# Fitting a minibinder to an HPt domain, side chain by side chain

Our target is an HPt domain-containing protein from Gammaproteobacteria: MFNNMKQLDTELLVGYIDNLGVDVVRQMLALYIEQSQIYLDDIAETVENENQSGWQEACHKMKGAAGSVGLSVVHQQLVQVEKSTDEWPRKREYLALLKHENQLSITTFETWLDSQ

Our starting design is a minibinder of 66 residues: SLSLKEVIVKFIKEVGDDEGNEEYENVDEDEVTDDDLIEILEDVAENSKDPIFVLAAKELLKKLKQ

In silico complex, binder last:
């Protein structure tokens, strides 16, 4: 249908695998799963409190984590929304989309990694 | 696939972008020495608050020092 951005930066991830081994990359994924949930909970709290600076800070942290493990779509969504000044109901929609994509990207990463 | 040096430089640039360190973000792969990379990776491993960066920096540092 569409020619979508790849969910995974496989050049980076293959680079990690070739140089560090699959076990290290599995550890990086495990840390990302834990950290991304913390950041998503932080973002949700900023939506409840209508805290713009908190929104930007929490989105920025998750953006860094996503970039470090090559989750390109999650990273791009965060680039698009981090500095948004849209109304809070709209930001709640951004958060829902981000949660959805994060879950899909983690599943894709797990499946891809198992095939390596 | 990326060589070890290429992976390290890409990693350092991502740390620099995320943590607001222009020096790391702008590392020049053609000019940077292994000693420079060691120093940067040691800084990231000791000082970054992102556990993923800390893990990756420690593992990359081990490989670079082999």
């Amino acid at each position: 249908m569409f020619n979508n951005m790849k969910q995974l930066d496989t050049e980076l991830l293959v680079g990690y695998i070739d140089n560090l081994g699959v076990d290290v990359v599995r550890q990086m994924l495990a840390l990302y799963i834990e950290q991304s949930q913390i950041y998503l909970d932080d973002i949700a709290e900023t939506v409840e409190n209508e805290n713009q600076s908190g929104w930007q800070e929490a989105c920025h942290k998750m953006k860094g984590a996503a970039g470090s493990v090559g989750l390109s779509v999650v990273h791009q969504q965060l680039v698009q929304v981090e500095k948004s000044t849209d109304e809070w109901p709209r930001k709640r929609e951004y958060l829902a989309l981000l949660k959805h994509e994060n879950q899909l990207s983690i599943t894709t990463f797990e499946t891809w990694l198992d095939s390596q | 696939s990326l060589s070890l040096k290429e992976v390290i430089v890409k990693f350092i640039k991502e740390v620099g972008d995320d943590e607001g360190n222009e020096e790391y973000e702008n590392v020049d792969e053609d000019e940077v020495t292994d000693d420079d990379l060691i120093e940067i990776l040691e800084d990231v491993a000791e000082n970054s608050k992102d556990p993923i960066f800390v893990l990756a920096a420690k593992e990359l540092l081990k490989k670079l020092k082999q």

The site is almost entirely helical. The binder's helix 4 lies along a largely hydrophobic stretch that includes target L20, V24, M28 and L31. Its helix 1 runs past target N19, G15 and L12 toward G64, a glycine with the lysines K61 and K63 nearby.

However plausible they look, all the structures and binding effects here are computed, and none is measured. Each variant is built on the best design so far, which we call the template, and judged against it.

## 1. Positions 2 and 51

We begin by swapping L to V at position 2, in the binder's opening loop, and P to Q at position 51, in helix 4. The modelled interface deteriorates sharply. Valine keeps the backbone hydrogen bond to target N19 but gives up leucine's contact with target E11, and binder S1 loses its bond to target D18. Proline rests against target L31 and Q35, whereas glutamine only grazes L31. Either swap could be responsible.

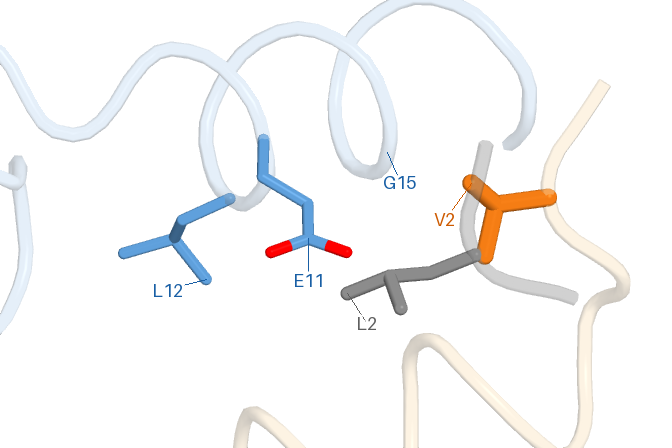
L to V at position 2, with the old side chain in gray, the new one in orange, and target E11, L12 and G15 in blue. The close-ups each come from a single predicted structure, whose polar contacts are dashed; the description keeps to bonds found in a majority of the models.

## 2. Positions 18 and 51

Now D to L at position 18, in helix 1, accompanies P to Q at position 51. The calculation disfavors the pair. Leucine adds packing against target H60 but cannot make aspartate's hydrogen bond to the backbone of target G64. Glutamine again misses target Q35, which casts suspicion on it, although we never see that swap alone.

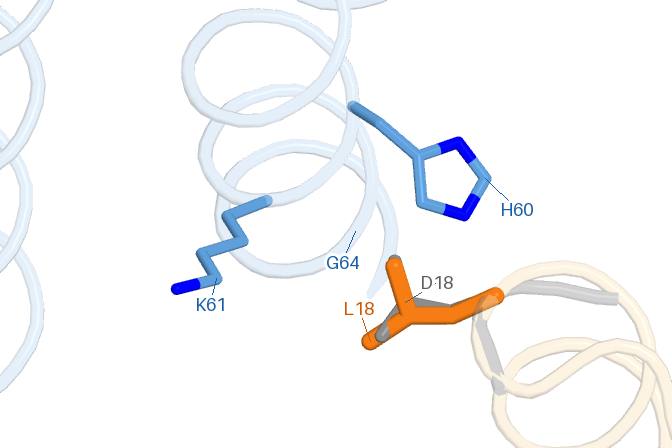
D to L at position 18, beside target H60, K61 and G64.

## 3. Positions 52 and 59

Within helix 4, we swap I to L at position 52 and E to I at position 59. Together they are predicted to be harmful. Leucine keeps target M28, L31, Y32 and V69 and adds A65, while position 59 stays on target L20 and V24. Binder L55 does lose target M28, but helix 1 gains contacts, so there is no clear explanation.

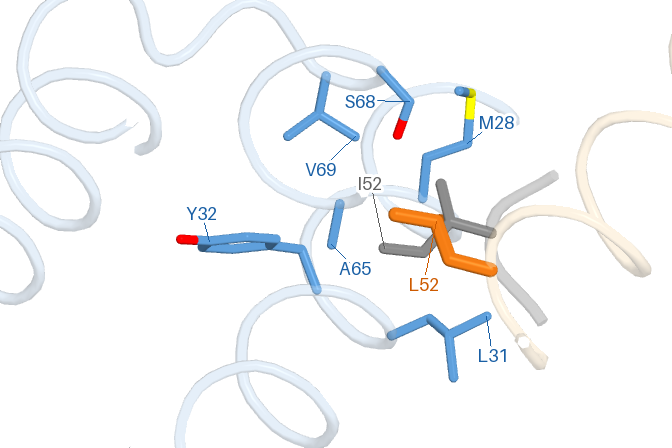
I to L at position 52, among target M28, L31, Y32, A65 and V69.

## 4. Position 18

Next is D to F at position 18, and the modelled interface improves. Aspartate's hydrogen bonds give way to a ring lying against target Y39, K61 and G64. Next door, binder D17 gains a salt bridge to target K63 and a backbone hydrogen bond to target H60. Glycine leaves a helix surface open, so a longer side chain may cover this spot better, though the neighbor's gains could matter too. F18 enters the template.

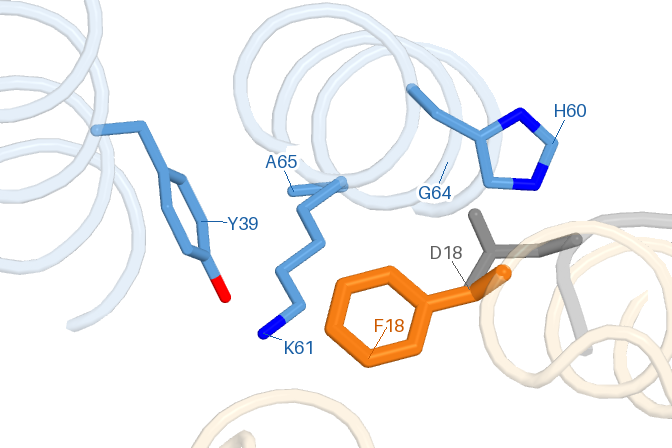
D to F at position 18, with target Y39, H60, K61 and G64.

## 5. Position 55

Swapping L to I at position 55, in helix 4, is predicted to be deleterious. Leucine touches target Q27, M28 and L31, and isoleucine drops M28. The two are isomers, but isoleucine branches closer to the backbone, and that shape probably fits this surface less well.

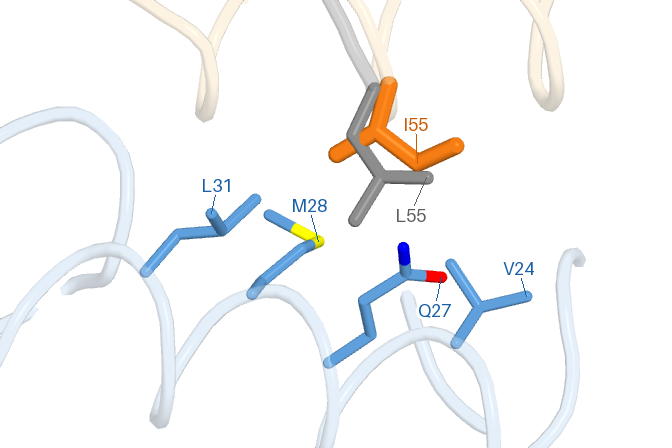
L to I at position 55, facing target V24, Q27, M28 and L31.

## 6. Positions 50 and 55

We combine D to E at position 50, in the loop before helix 4, with L to F at position 55. This variant is favored by the calculation. Either acid hydrogen-bonds to target Y39, while phenylalanine keeps leucine's partners and extends to target V24. That wider hydrophobic coverage plausibly outweighs losses elsewhere, including the salt bridge from binder K10 to target D9 and the contact of binder F18 with target Y39. We carry both swaps forward.

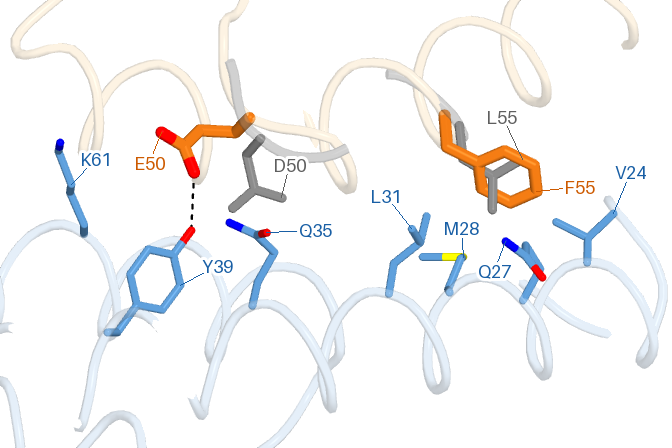
L to F at position 55 and D to E at position 50, with target V24, Q27, M28, L31 and Y39.

## 7. Position 60

What about L to G at position 60, further along helix 4? It is predicted to be neutral. Leucine leans on target L20, glycine hardly reaches it, and binder E59 loses that residue too. Glycine also tends to destabilize helices, so this tolerance is hard to explain. As with any tie, the template stays.

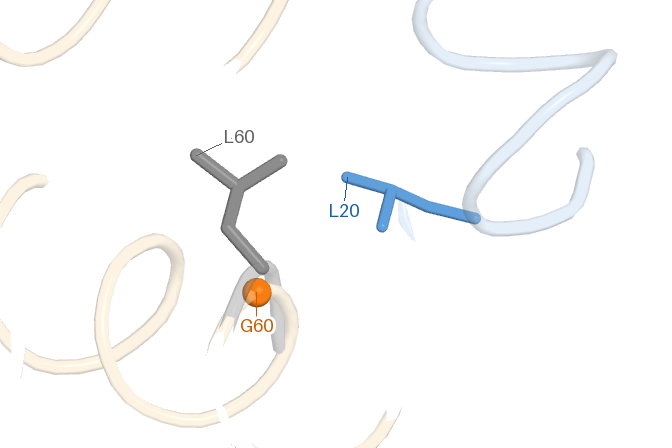
L to G at position 60, opposite target L20.

## 8. Position 50

Here we reverse an earlier swap with E to D at position 50. The modelled interface is about as good as before. The hydrogen bond to target Y39 survives with the shorter acid, and binder A56 picks up target M28. This points to F55 as the source of the gain in variant 6. The template keeps E50.

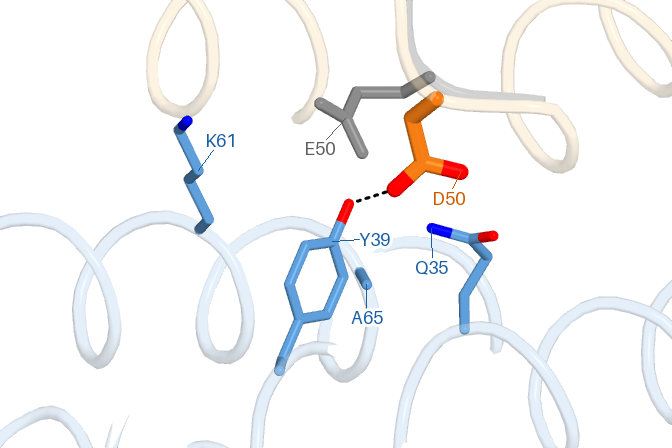
E to D at position 50, near target Q35, Y39 and K61.

## 9. Position 18

We try F to E at position 18, and the calculation has no real preference. Glutamate stays on target G64 and packs against H60 instead of K61, while binder K10 regains its salt bridge with target D9. So a ring is not required. What glutamate and phenylalanine share, and may profit from, is more reach than aspartate.

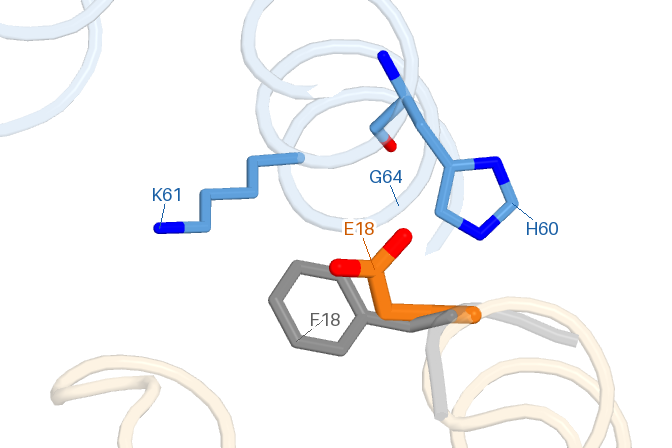
F to E at position 18, alongside target H60, K61 and G64.

## 10. Positions 53 and 59

In helix 4, F to Y at position 53 comes with E to R at position 59. The combination is predicted to be harmless. Tyrosine sits on target S68 as phenylalanine does, and arginine takes over glutamate's contacts with target L20 and V24. Since reversing the charge is tolerated here, those hydrophobic residues probably respond mainly to the side chain's carbon stem.

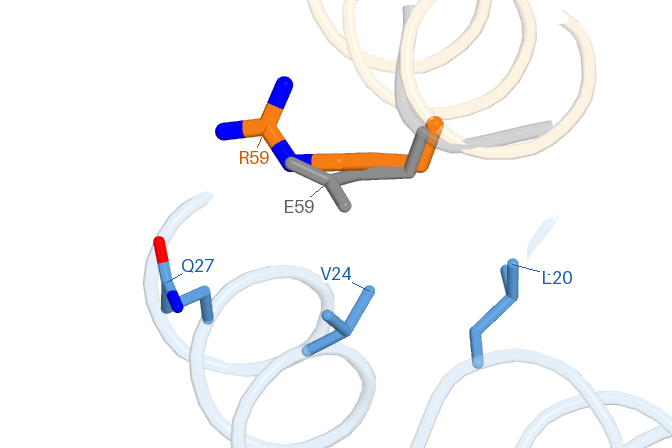
E to R at position 59, with target L20, V24 and Q27.

## 11. Positions 14 and 59

Now we swap E to Y at position 14, in helix 1, and E to M at position 59. The pair is predicted to be beneficial. Tyrosine retains glutamate's contacts with target G67 and S68 and reaches on to H75. Methionine offers target L20 and V24 a flexible, uncharged chain, a natural match for their chemistry. Either could drive the gain, which comes even though binder L2 and L4 lose their backbone hydrogen bonds to target N19. Both swaps join the template.

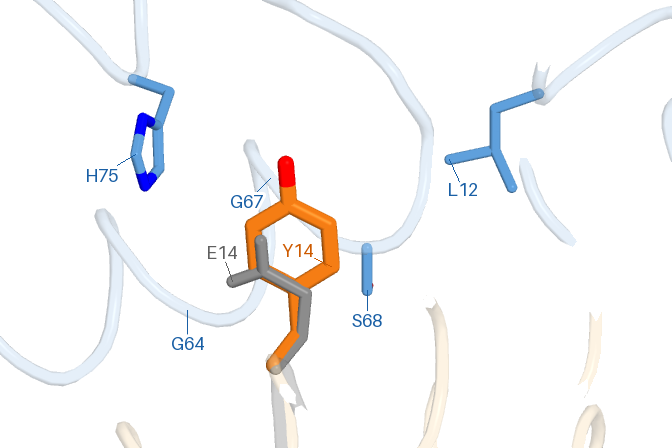
E to Y at position 14, near target G67, S68 and H75.

## 12. Position 50

With E to L at position 50, the modelled interface neither improves nor deteriorates. Leucine forfeits the hydrogen bond to target Y39 and settles against target K61 and G64. The backbone bonds to target N19 return, while binder I52 loses target Y32 and Q35. Gains and losses seem to cancel.

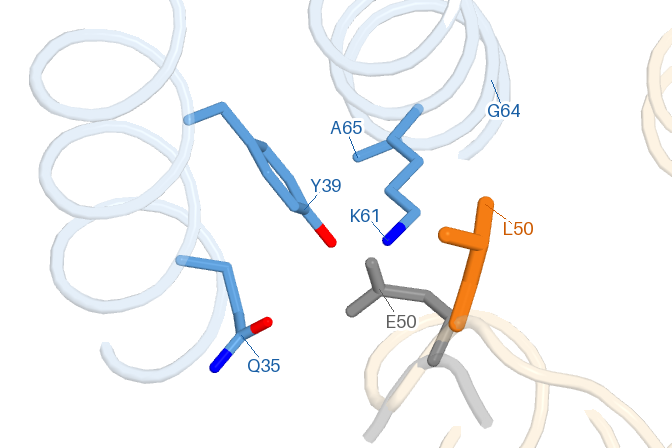
E to L at position 50, among target Y39, K61 and G64.

## 13. Positions 50 and 53

Take E to T at position 50 together with F to V at position 53. The calculation disfavors this variant. Threonine touches target A65 but makes no bond to Y39, and valine only brushes target G64 and S68, which the ring covers. Binder Y14 also loses target S68 and H75. Because variant 12 tolerates losing the Y39 bond, the missing ring is the likelier cause, though it is not isolated.

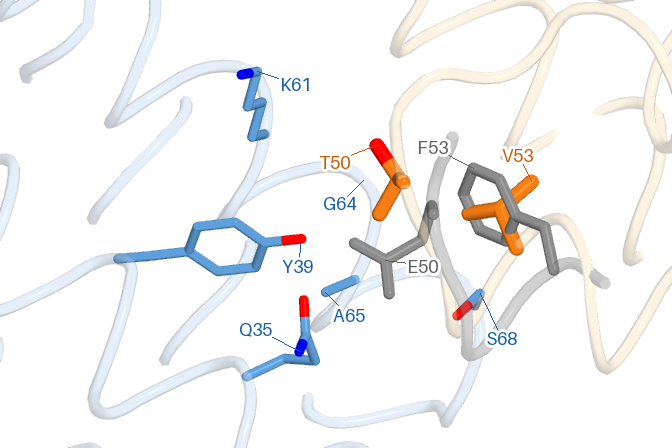
E to T at position 50 and F to V at position 53, with target Y39, G64, A65 and S68.

## 14. Position 18

Going from F to W at position 18 is predicted to be neutral. Tryptophan covers target K61 and G64 just as phenylalanine does, and a hydrogen bond to the K61 backbone replaces the backbone bond to target H60. The larger ring apparently finds little more useful surface.

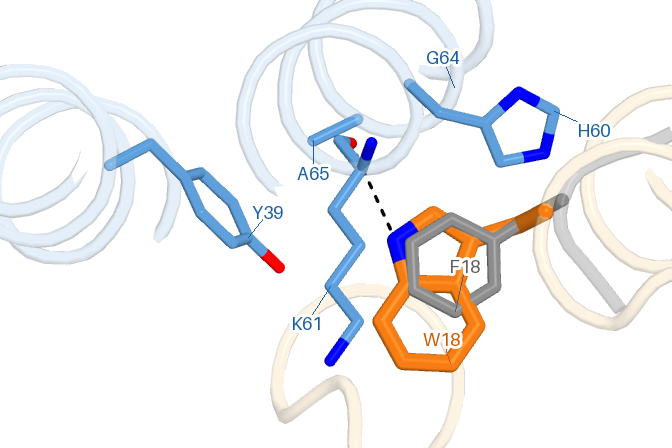
F to W at position 18, beside target H60, K61 and G64.

## 15. Positions 18 and 55

We pair F to Y at position 18 with F to K at position 55. The modelled interface holds level. Tyrosine keeps the ring's contacts and adds a hydrogen bond to target Y39. Lysine loses target V24 and M28, but still lies along Q27 and L31 and hydrogen-bonds to Q27. New polar contacts may offset lost packing, or each swap may simply matter little.

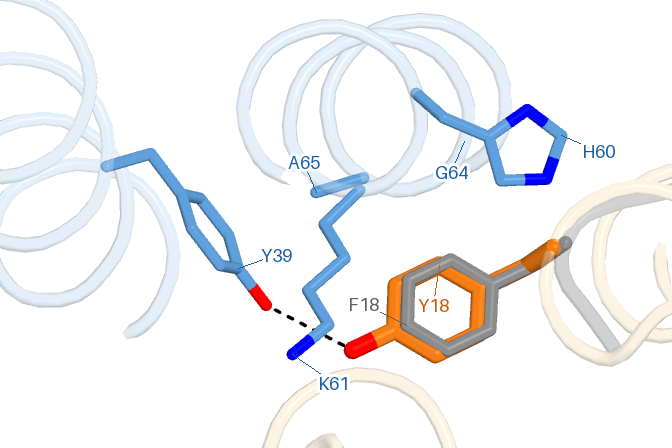
F to Y at position 18, with target Y39, H60, K61 and G64.

## 16. Positions 11 and 53

This variant carries F to N at position 11, in helix 1, and F to Y at position 53. It is predicted to be harmful. Yet asparagine hydrogen-bonds to target Y16, which phenylalanine scarcely meets, and tyrosine adds bonds to the backbone of target G64 and A65. The contacts do not explain the result. Since Y53 is tolerated in variant 10, one possibility is that F11 supports the binder's own fold.

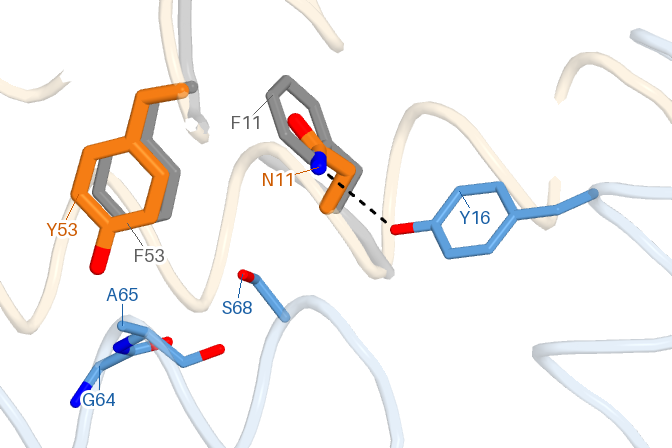
F to Y at position 53 and F to N at position 11, with target Y16, G64, A65 and S68.

## 17. Positions 14 and 55

We swap Y to K at position 14 and F to T at position 55, and the modelled interface deteriorates. Lysine bonds to the backbone of target G67 but leaves S68 and H75. Threonine keeps only target L31, and binder D17 loses its links to target H60 and K63. Reduced coverage at either swapped position could account for the decline.

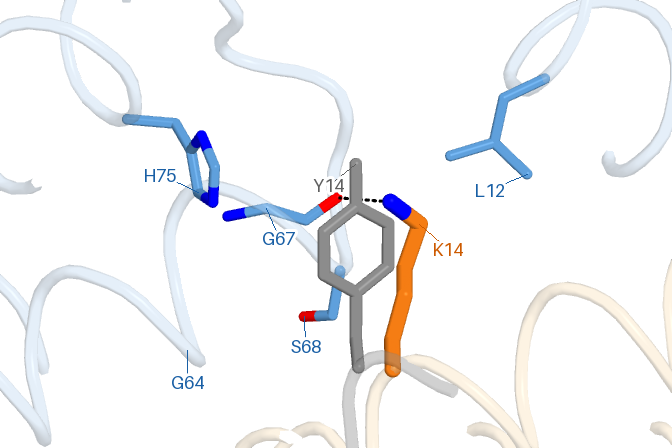
Y to K at position 14, facing target G67, S68 and H75.

## 18. Position 50

Consider E to R at position 50. The calculation strongly disfavors it. The hydrogen bond to target Y39 disappears, and arginine brings its positive charge up against target K61. Leucine loses the same bond and touches the same lysine without penalty, so charge repulsion is the most likely reason.

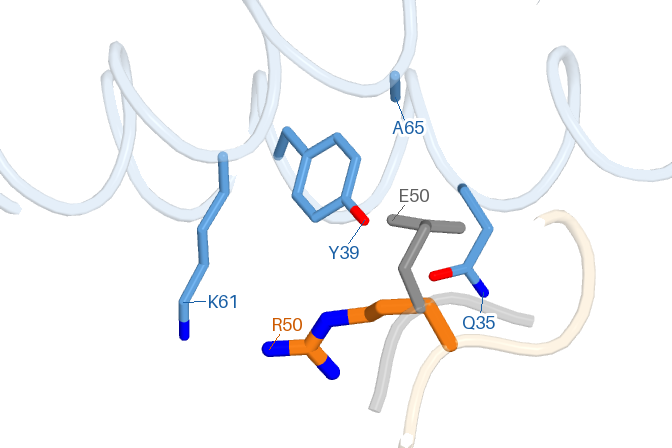
E to R at position 50, near target Q35, Y39 and K61.

## What this target wants

The best design overall is variant 11: SLSLKEVIVKFIKYVGDFEGNEEYENVDEDEVTDDDLIEILEDVAENSKEPIFVFAAKMLLKKLKQ

It carries Y14, F18, E50, F55 and M59. The calculation favors it by a wide margin over the start, and its interface is confidently predicted.

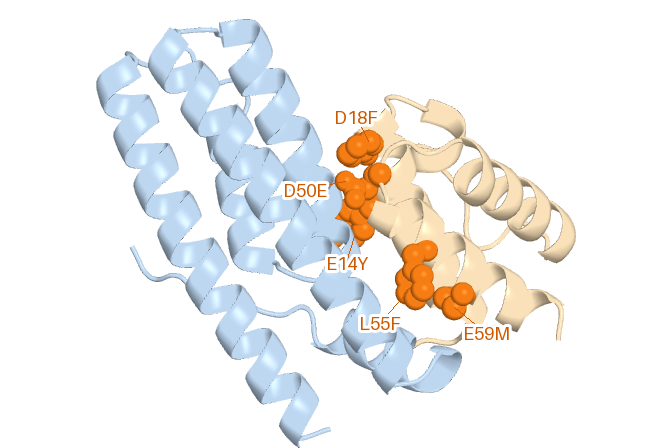
The whole final complex, with the target in pale blue, the binder in pale orange, and side chains that differ from the start as orange spheres.

On helix 4, the predictions favor broad hydrophobic coverage of target L20, V24, M28 and L31. Phenylalanine at binder position 55 has the clearest support. P51, I52 and an aromatic residue at 53 look worth keeping, although that evidence comes from paired swaps, while position 60 tolerates losing its side chain.

On helix 1, they favor something longer than aspartate at position 18, over target G64, where phenylalanine, tryptophan and glutamate fare alike. Tyrosine at 14, reaching target H75, and methionine at 59 are predicted to be helpful as a pair. In the loop, position 50 accepts either acid or leucine.

The predictions argue against isoleucine at 55, against variants that trade interface rings for small side chains, and against assuming that extra hydrogen bonds mean a better design. Most clearly, they favor keeping positive charge at position 50 away from target K61.